Side-chain replacements in a minibinder against a Fis family transcriptional regulator

The target was a Fis family transcriptional regulator from a Deltaproteobacteria bacterium, possibly a single domain of it, with the sequence: MGHRSFACALIVVAACGTDPSGPGGGDDDDNPGAGEPAELMGITGAHNAVRADVDVEGMTWNTALAALATGFIADCAFEHSSSNERMGVAGFDYIGENLFSSGGFQPTGAQVTDAWASEKADYDYDSNSCNGVCGHYTQIVWRDSTDLGCAVKECNGGYIVSCEYGPGGNFNGQRPY

The starting design was a minibinder of 64 residues: GFVITRDDAPPSEKEFENNSLADLEEMLDYLKKMKKSGGSKGFIKEAIKLAEKYIEKRRKEEGR

Folding the sequences together gives this model.
């Protein structure tokens, strides 16, 4: 039996309210990035800003997806996890994945997101085609993706970041929105 | 500093083309370390080729 949550409409007032003690008290769906590691703080918000630019609903941080990302980059390999490792796990039939690496600086969540989202300049929505590489951008704005989780690891004197998306996007022949 | 992203496609030339010689040399060193650590052989090999291509191009432009 589905229950509709009407309370979400009354949010603006609380702004800075904390709920220090109630079990299940205070629904935190106003903070979609709750649970982000300090190193990637703001990455959910940055993704959601890119999605808002094209009128797609925001995503929520998912700790199970973040744990998968952590495991996938644990050996410092800069390569996609196998599709088998991303099927039927964390509550999703399929999980999408974006990869980023940097050297000479430790990336912020905003910098990681901006690097991927810059591919929008090469993406043509009307023809659903790409001049080069656009799959990071199209995954970020994939309407049916509802959750993300990411990890960062210092590797070989640089940094590797993986983000996992549930449900995964980028099906051939489909527009992201 | 420098950034490299990865999806299922070959490495993007744009990520190499707009870098200084110093950054490209750091990218090449980093990519060689990645190759030793494992990971996708095809992508890393192509990324190394791109780094080497743009290092040579930058050196000619700077007279080095």
């Amino acid at each position: 039996m589905g229950h509709r949550s009407f309370a979400c409409a009354l949010i603006v007032v609380a702004a800075c309210g904390t709920d220090p003690s109630g079990p299940g008290g205070g629904d935190d769906d106003d903070n979609p990035g709750a649970g982000e590691p300090a190193e990637l703080m703001g990455i959910t918000g940055a993704h959601n800003a890119v999605r808002a630019d094209v009128d797609v609903e925001g995503m929520t941080w998912n700790t199970a997806l973040a744990a998968l990302a952590t495991g996938f980059i644990a050996d410092c390999a800069f390569e996609h996890s196998s599709s088998n490792e991303r099927m039927g796990v964390a509550g999703f039939d399929y999980i999408g994945e974006n990869l980023f690496s940097s050297g000479g600086f430790q990336p912020t969540g905003a910098q990681v997101t901006d690097a991927w989202a810059s591919e929008k300049a090469d993406y043509d929505y009307d023809s659903n085609s790409c001049n080069g590489v656009c799959g990071h951008y199209t995954q970020i704005v994939w309407r049916d993706s509802t959750d993300l989780g990411c990890a960062v690891k210092e590797c070989n004197g640089g940094y590797i970041v993986s983000c996992e998306y549930g449900p995964g996007g980028n099906f051939n022949g489909q527009r992201p929105y | 500093g420098f950034v490299i992203t990865r999806d299922d496609a070959p490495p993007s030339e744009k990520e190499f083309e707009n870098n200084s010689l110093a950054d490209l040399e750091e990218m090449l060193d980093y990519l060689k370390k990645m190759k030793k650590s494992g990971g996708s052989k095809g992508f890393i090999k192509e990324a190394i080729k791109l780094a080497e291509k743009y290092i040579e191009k930058r050196r000619k432009e700077e007279g080095r």

The site centred on a target strand, L99 to G103, flanked by loops bearing F78, V133 and N156 and by the helical residues W116, D122 and H136. The binder's first strand paired with the target strand through the backbones of F2, I4 and R6. From the binder's helices, K14 reached target D122, Y30 and K33 met target N156, and M34 and F43 lay against target F78.

All structures and outcomes were computed, so experiments might show something different. Each variant was built on, and compared with, the best design up to that point, called the baseline.

1. Relative to the starting baseline, the replacement D7E was predicted to weaken the interaction. In the loop after the binder's strand, D7 had rested against target V133 and H136. Glutamate keeps the charge but adds a methylene group, and the extra length may have been hard to accommodate. The variant could not be placed reliably on the target, so no new contacts supported this inference. D7 was kept.

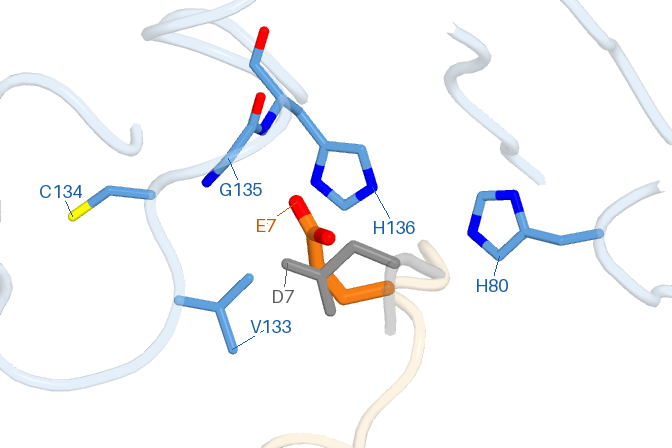
D7E, with the old side chain in gray, the new one in orange, and target residues including H80, V133 and H136 in blue. The close-ups each come from a single predicted structure, whose polar contacts are dashed; the discussion ignores those that don't recur across predictions.

2. For I4K with I44S, the computed verdict on binding was strongly unfavorable. Binder I4 had lain against target F78 while its backbone paired with target S101, and I44, in the binder's third helix, had grazed the same ring. No dependable arrangement of the complex emerged. Putting charged and polar groups beside a phenyl ring plausibly spoiled a hydrophobic patch, although the two effects could not be separated. Both replacements were discarded.

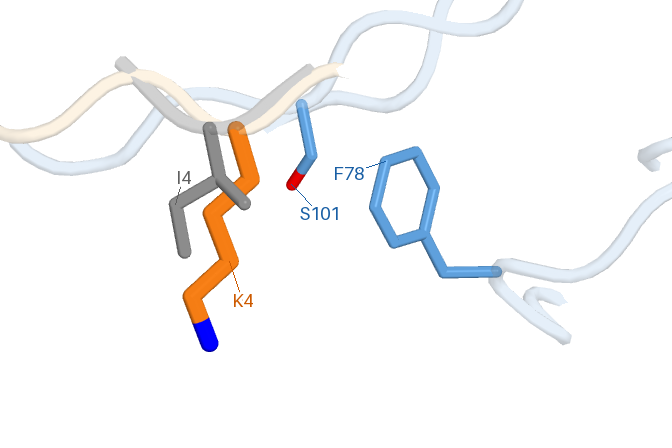
I4K beside target F78 and S101.

3. The expectation for F2W was stronger binding. Near the start of the binder's strand, tryptophan preserved the contacts of phenylalanine with target S102 and G103, including the backbone hydrogen bond to G103. Elsewhere, binder M34 gained a contact with target I160. The broader indole ring may have covered the small target residues more fully, though the unchanged local contacts did not establish this. The variant became the baseline.

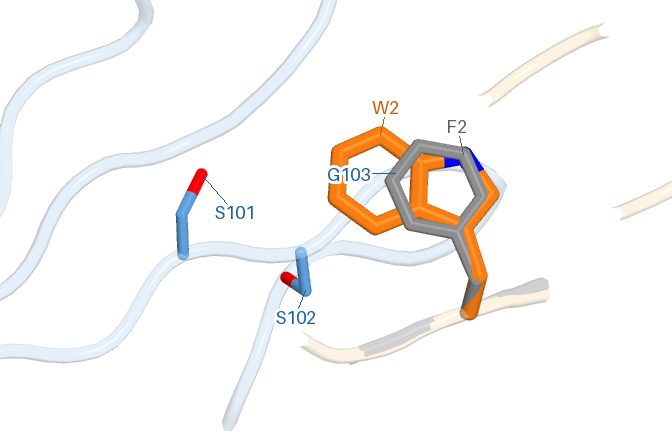
F2W with target S101, S102 and G103.

4. Compared with that baseline, D7S with D8K made the modelled interaction stronger. Binder D7 had leaned on target H136, whereas S7 only brushed target H80, V133 and H136. Position 8 had marginal contact with target H80 before and after. No new contact explained the gain, but removing two negative charges from a loop near the target's E79 region may have helped. Neither replacement was tested alone, and both were carried forward.

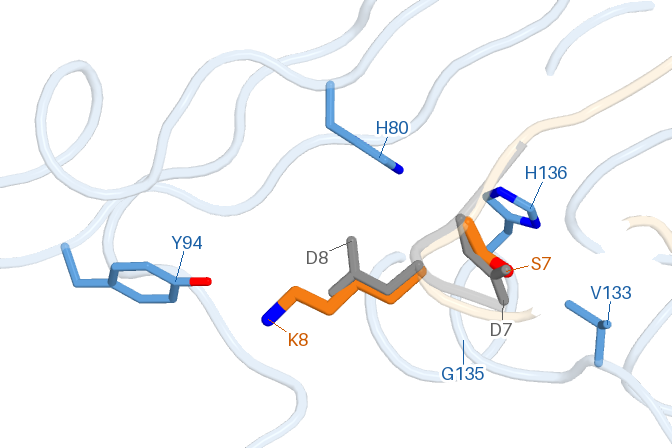
D7S and D8K near target H80, Y94, V133 and H136.

5. In the case of K14Q, the predicted effect on binding was unfavorable. K14, in the binder's first helix, had formed a salt bridge with target D122, which glutamine scarcely reached. A shorter, neutral amide can form hydrogen bonds but cannot balance a carboxylate's charge, so the lost ion pair was the likely cause. Lysine was retained.

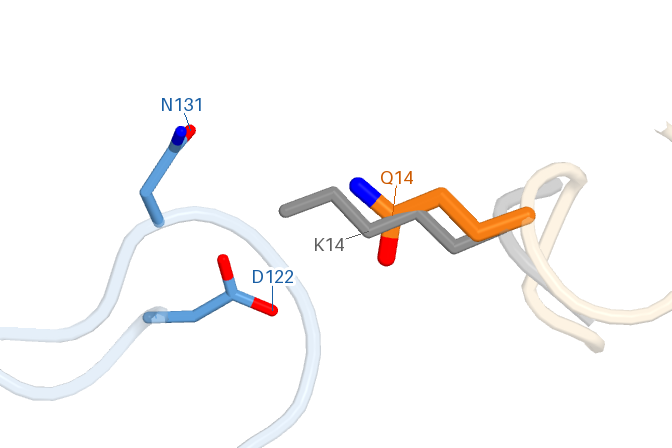
K14Q with target D122 and N131.

6. V3L was expected to leave binding about the same. Valine in the binder's strand had contacted target F100 and F105, and leucine extended this to S102 and A115. Hydrogen bonds also appeared from binder Y30 to the backbone of target C155, and from the backbone of binder S40 to target E79. These additions brought no clear benefit, perhaps because valine already covered the aromatic patch adequately. The baseline stood.

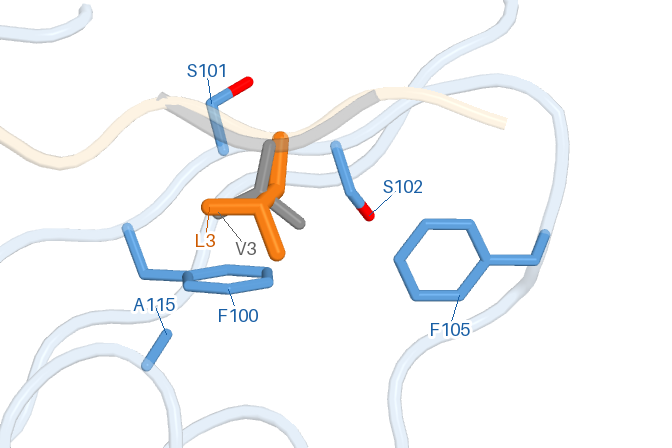
V3L among target F100, S102, F105 and A115.

7. Relative to the baseline, W2Q with I4W made the predicted interaction far weaker. Both binder positions had paired with the target backbone, with W2 against target S102 and G103, and I4 against target F78 and S101. The variant's placement was too uncertain to assign contacts. Glutamine removed an aromatic surface, while tryptophan may have crowded the space that isoleucine had filled. Either could have been responsible, and neither was adopted.

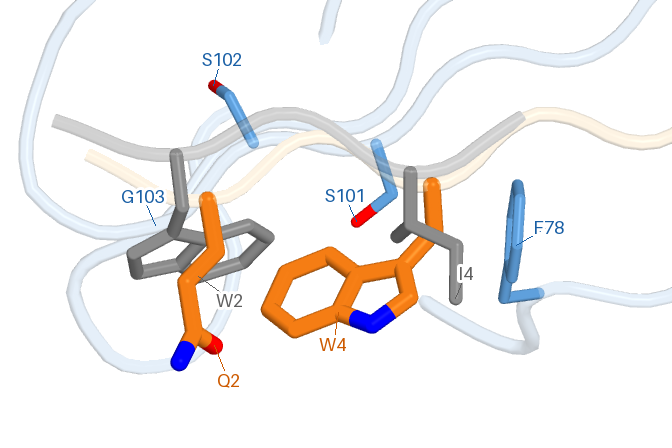
I4W and W2Q with target F78, S101, S102 and G103.

8. For K14M, the computed verdict on binding was unfavorable. The salt bridge to target D122 gave way to a glancing contact. Methionine resembles the long, flexible stem of lysine but lacks its charged tip. Taken with the glutamine result, this suggested that the positive charge was what mattered, and K14 again remained.

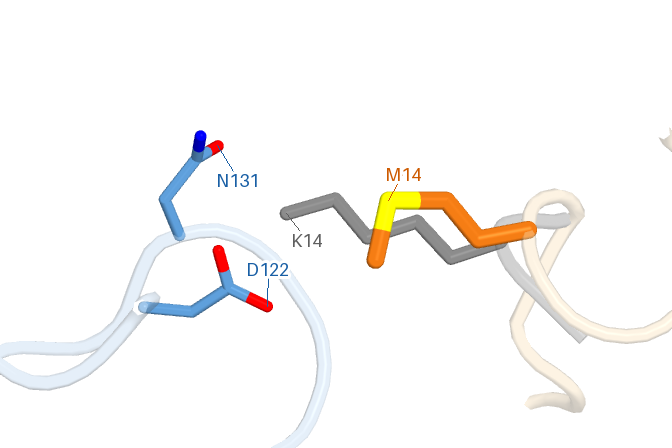
K14M with target D122 and N131.

9. The prediction for T5L was essentially unchanged binding. Threonine in the binder's strand had sat against target W116, and leucine also reached target F100 and A115. The wider hydrophobic contact may have been offset by losing a β-branched residue, a type well suited to strands. The replacement was not carried forward.

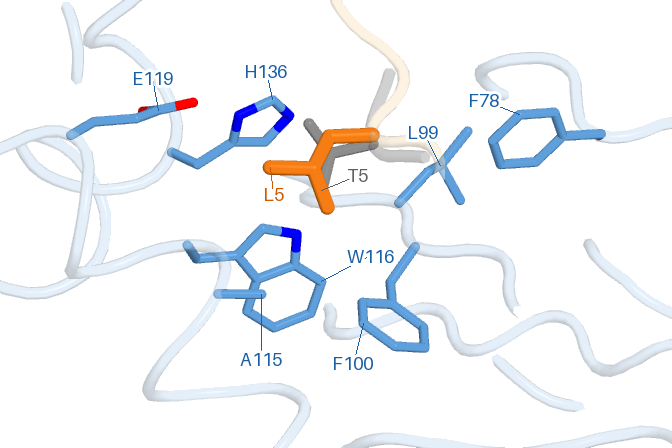
T5L among target residues including F100, A115 and W116.

10. Against the baseline, Y30W strengthened the modelled interaction. In the binder's second helix, tyrosine had hydrogen-bonded to target S101 and contacted N156 and G158. Tryptophan bonded instead to the backbone of target C155 and lay against F78, S101, N156, G158 and I160. The backbone of binder I4 gained a further hydrogen bond to target S101, while binder M34 exchanged target F78 for N156. The indole probably filled the space between the target's strand and loops better while still supplying a hydrogen-bond donor. W30 entered the baseline.

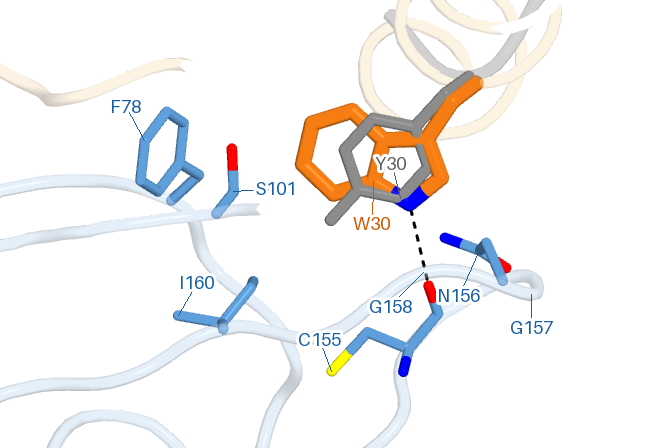
Y30W with target F78, S101, C155, N156, G158 and I160.

11. With G1L, the predicted effect on binding was unfavorable. The binder's terminal glycine had only skimmed target G103, G104 and F105, whereas leucine settled against G104 and F105. The added contact did not explain the loss, although a bulky residue might have constrained the start of the adjoining strand. Glycine was kept.

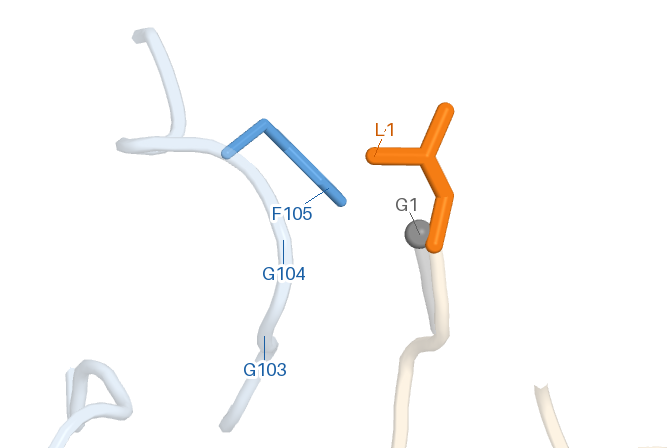
G1L beside target G103, G104 and F105.

12. T5I with W30F was expected to weaken binding greatly. Isoleucine kept the contact with target W116 and added F100 and H136. Phenylalanine retained only target S101 and G158, losing F78, N156, I160 and the hydrogen bond to C155. Binder M34 gained target C76 and I160, but binder F43 left target F78, and the backbone of binder R6 lost a hydrogen bond to target H80. The smaller ring, with no donor, seemed the likelier cause, though neither replacement was isolated. Both were dropped.

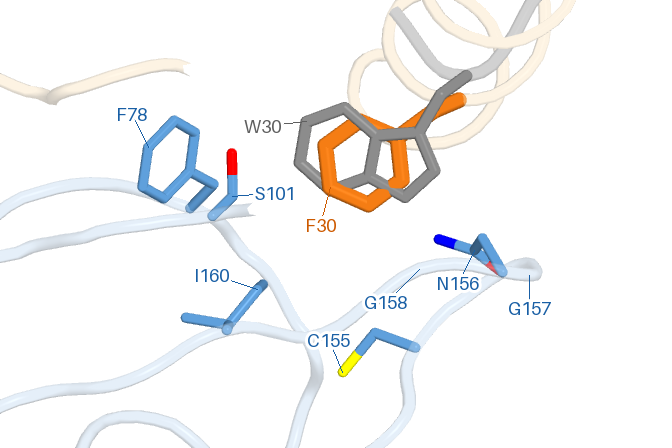
W30F with target F78, S101, C155, N156, G158 and I160.

13. Relative to the baseline, K33A made the computed interaction neither clearly stronger nor weaker. Lysine in the binder's second helix had contacted target N156, and alanine did so too. The contact therefore seemed to need little of the long side chain or its charge, in contrast to the salt bridge of binder K14. The baseline kept K33.

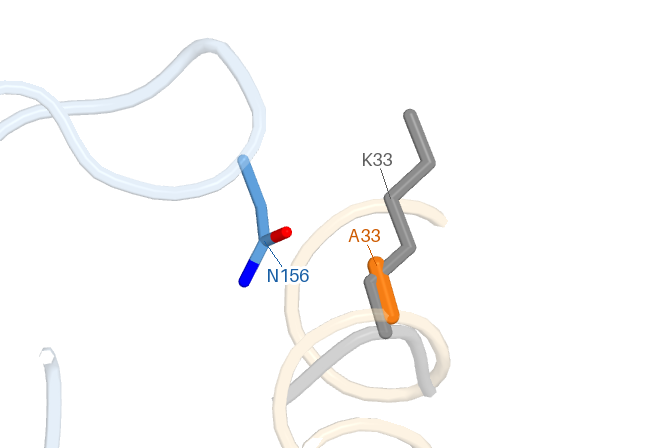
K33A beside target N156.

14. For A9K, N18D and G39S together, the predicted verdict on binding was favorable. None of these binder loop positions had been in consistent contact with the target. K9 now hydrogen-bonded to the backbone of target G132 and rested on V133, S39 lightly met target C76 through E79, and D18 still made no lasting contact. The reach of lysine to a backbone carbonyl offered one explanation, but the gain could be assigned only to the group. All three were carried forward.

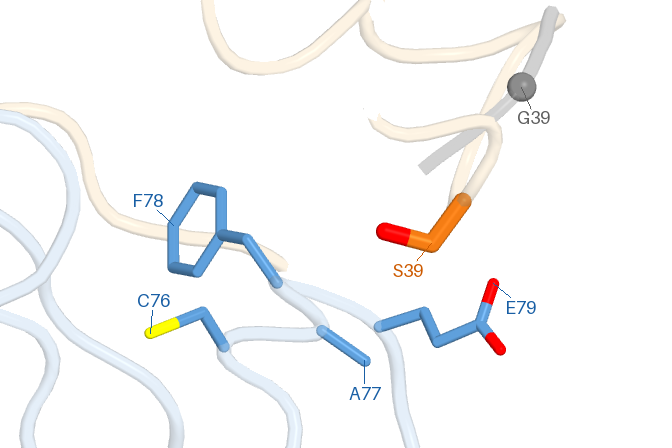
G39S near target C76, A77, F78 and E79, with the old binder superimposed on the new pose.

15. The expectation for R6Y, S40Q and F43Q together was much weaker binding. Tyrosine kept arginine's contacts with target F78 and L99 and its backbone bonds to L99 and H136. It lost the contact with target E79 and the hydrogen bonds to H80 and the F78 backbone. Binder S40 had contacted and hydrogen-bonded to target E79, which Q40 hardly met, and Q43 lacked the former contact with target F78. Binder K9 also lost its hold on target G132 and V133. New contacts from binder M34 to target C155 and from the binder K41 backbone to target E79 apparently did not compensate. Disruption around the target's F78 loop was a plausible shared cause, and the variant was discarded.

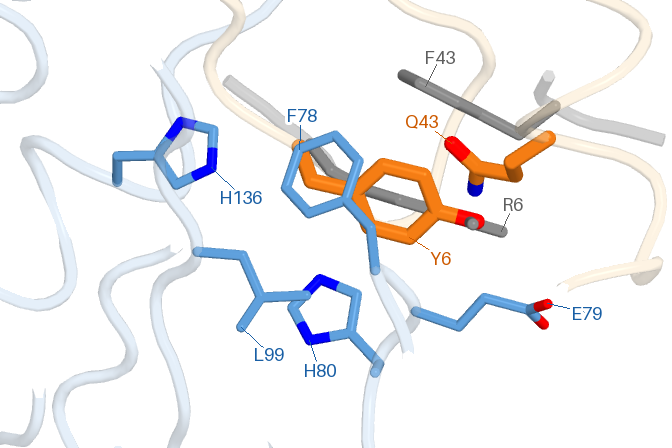
R6Y and F43Q with target F78, E79, H80, L99 and H136.

The best design was variant 14, which carried F2W, D7S, D8K, A9K, N18D, Y30W and G39S. It was predicted to bind far better than the starting design, with a confidently modelled interface. Its sequence was: GWVITRSKKPPSEKEFEDNSLADLEEMLDWLKKMKKSGSSKGFIKEAIKLAEKYIEKRRKEEGR

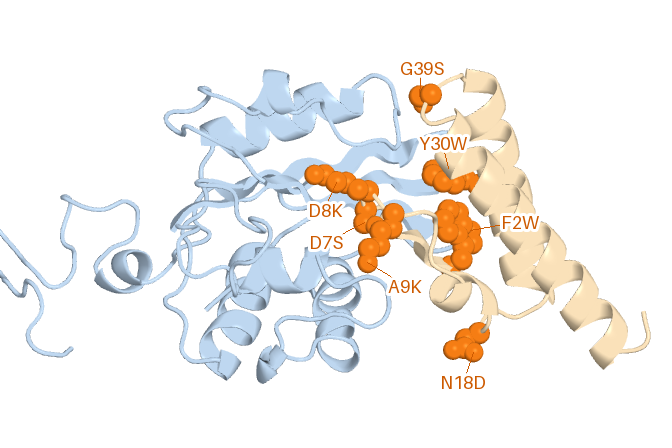
The whole final complex, with the target in pale blue, the binder in pale orange, and side chains that differ from the start as orange spheres.

Overall, the predictions favored a binder strand paired with target L99 to G103, bearing tryptophan at position 2, compact side chains at 3 and 5, isoleucine at 4 and arginine at 6. They also favored a positive charge at 14, facing target D122, and a large aromatic hydrogen-bond donor at 30. Binder I4, R6, W30 and F43 surrounded target F78, although only position 30 of these was varied alone. Combined replacements supported a loop without acidic residues at 7 to 9, with K9 reaching the target backbone.

The predictions argued against glutamate at 7, leucine at 1, neutral residues at 14, and combinations that disturbed the hydrophobic cluster around target F78. Leucine at 3 or 5 added contacts without improving predicted binding, and position 33 tolerated alanine, so the chemistry and location of a contact appeared to matter more than the extent of the interface.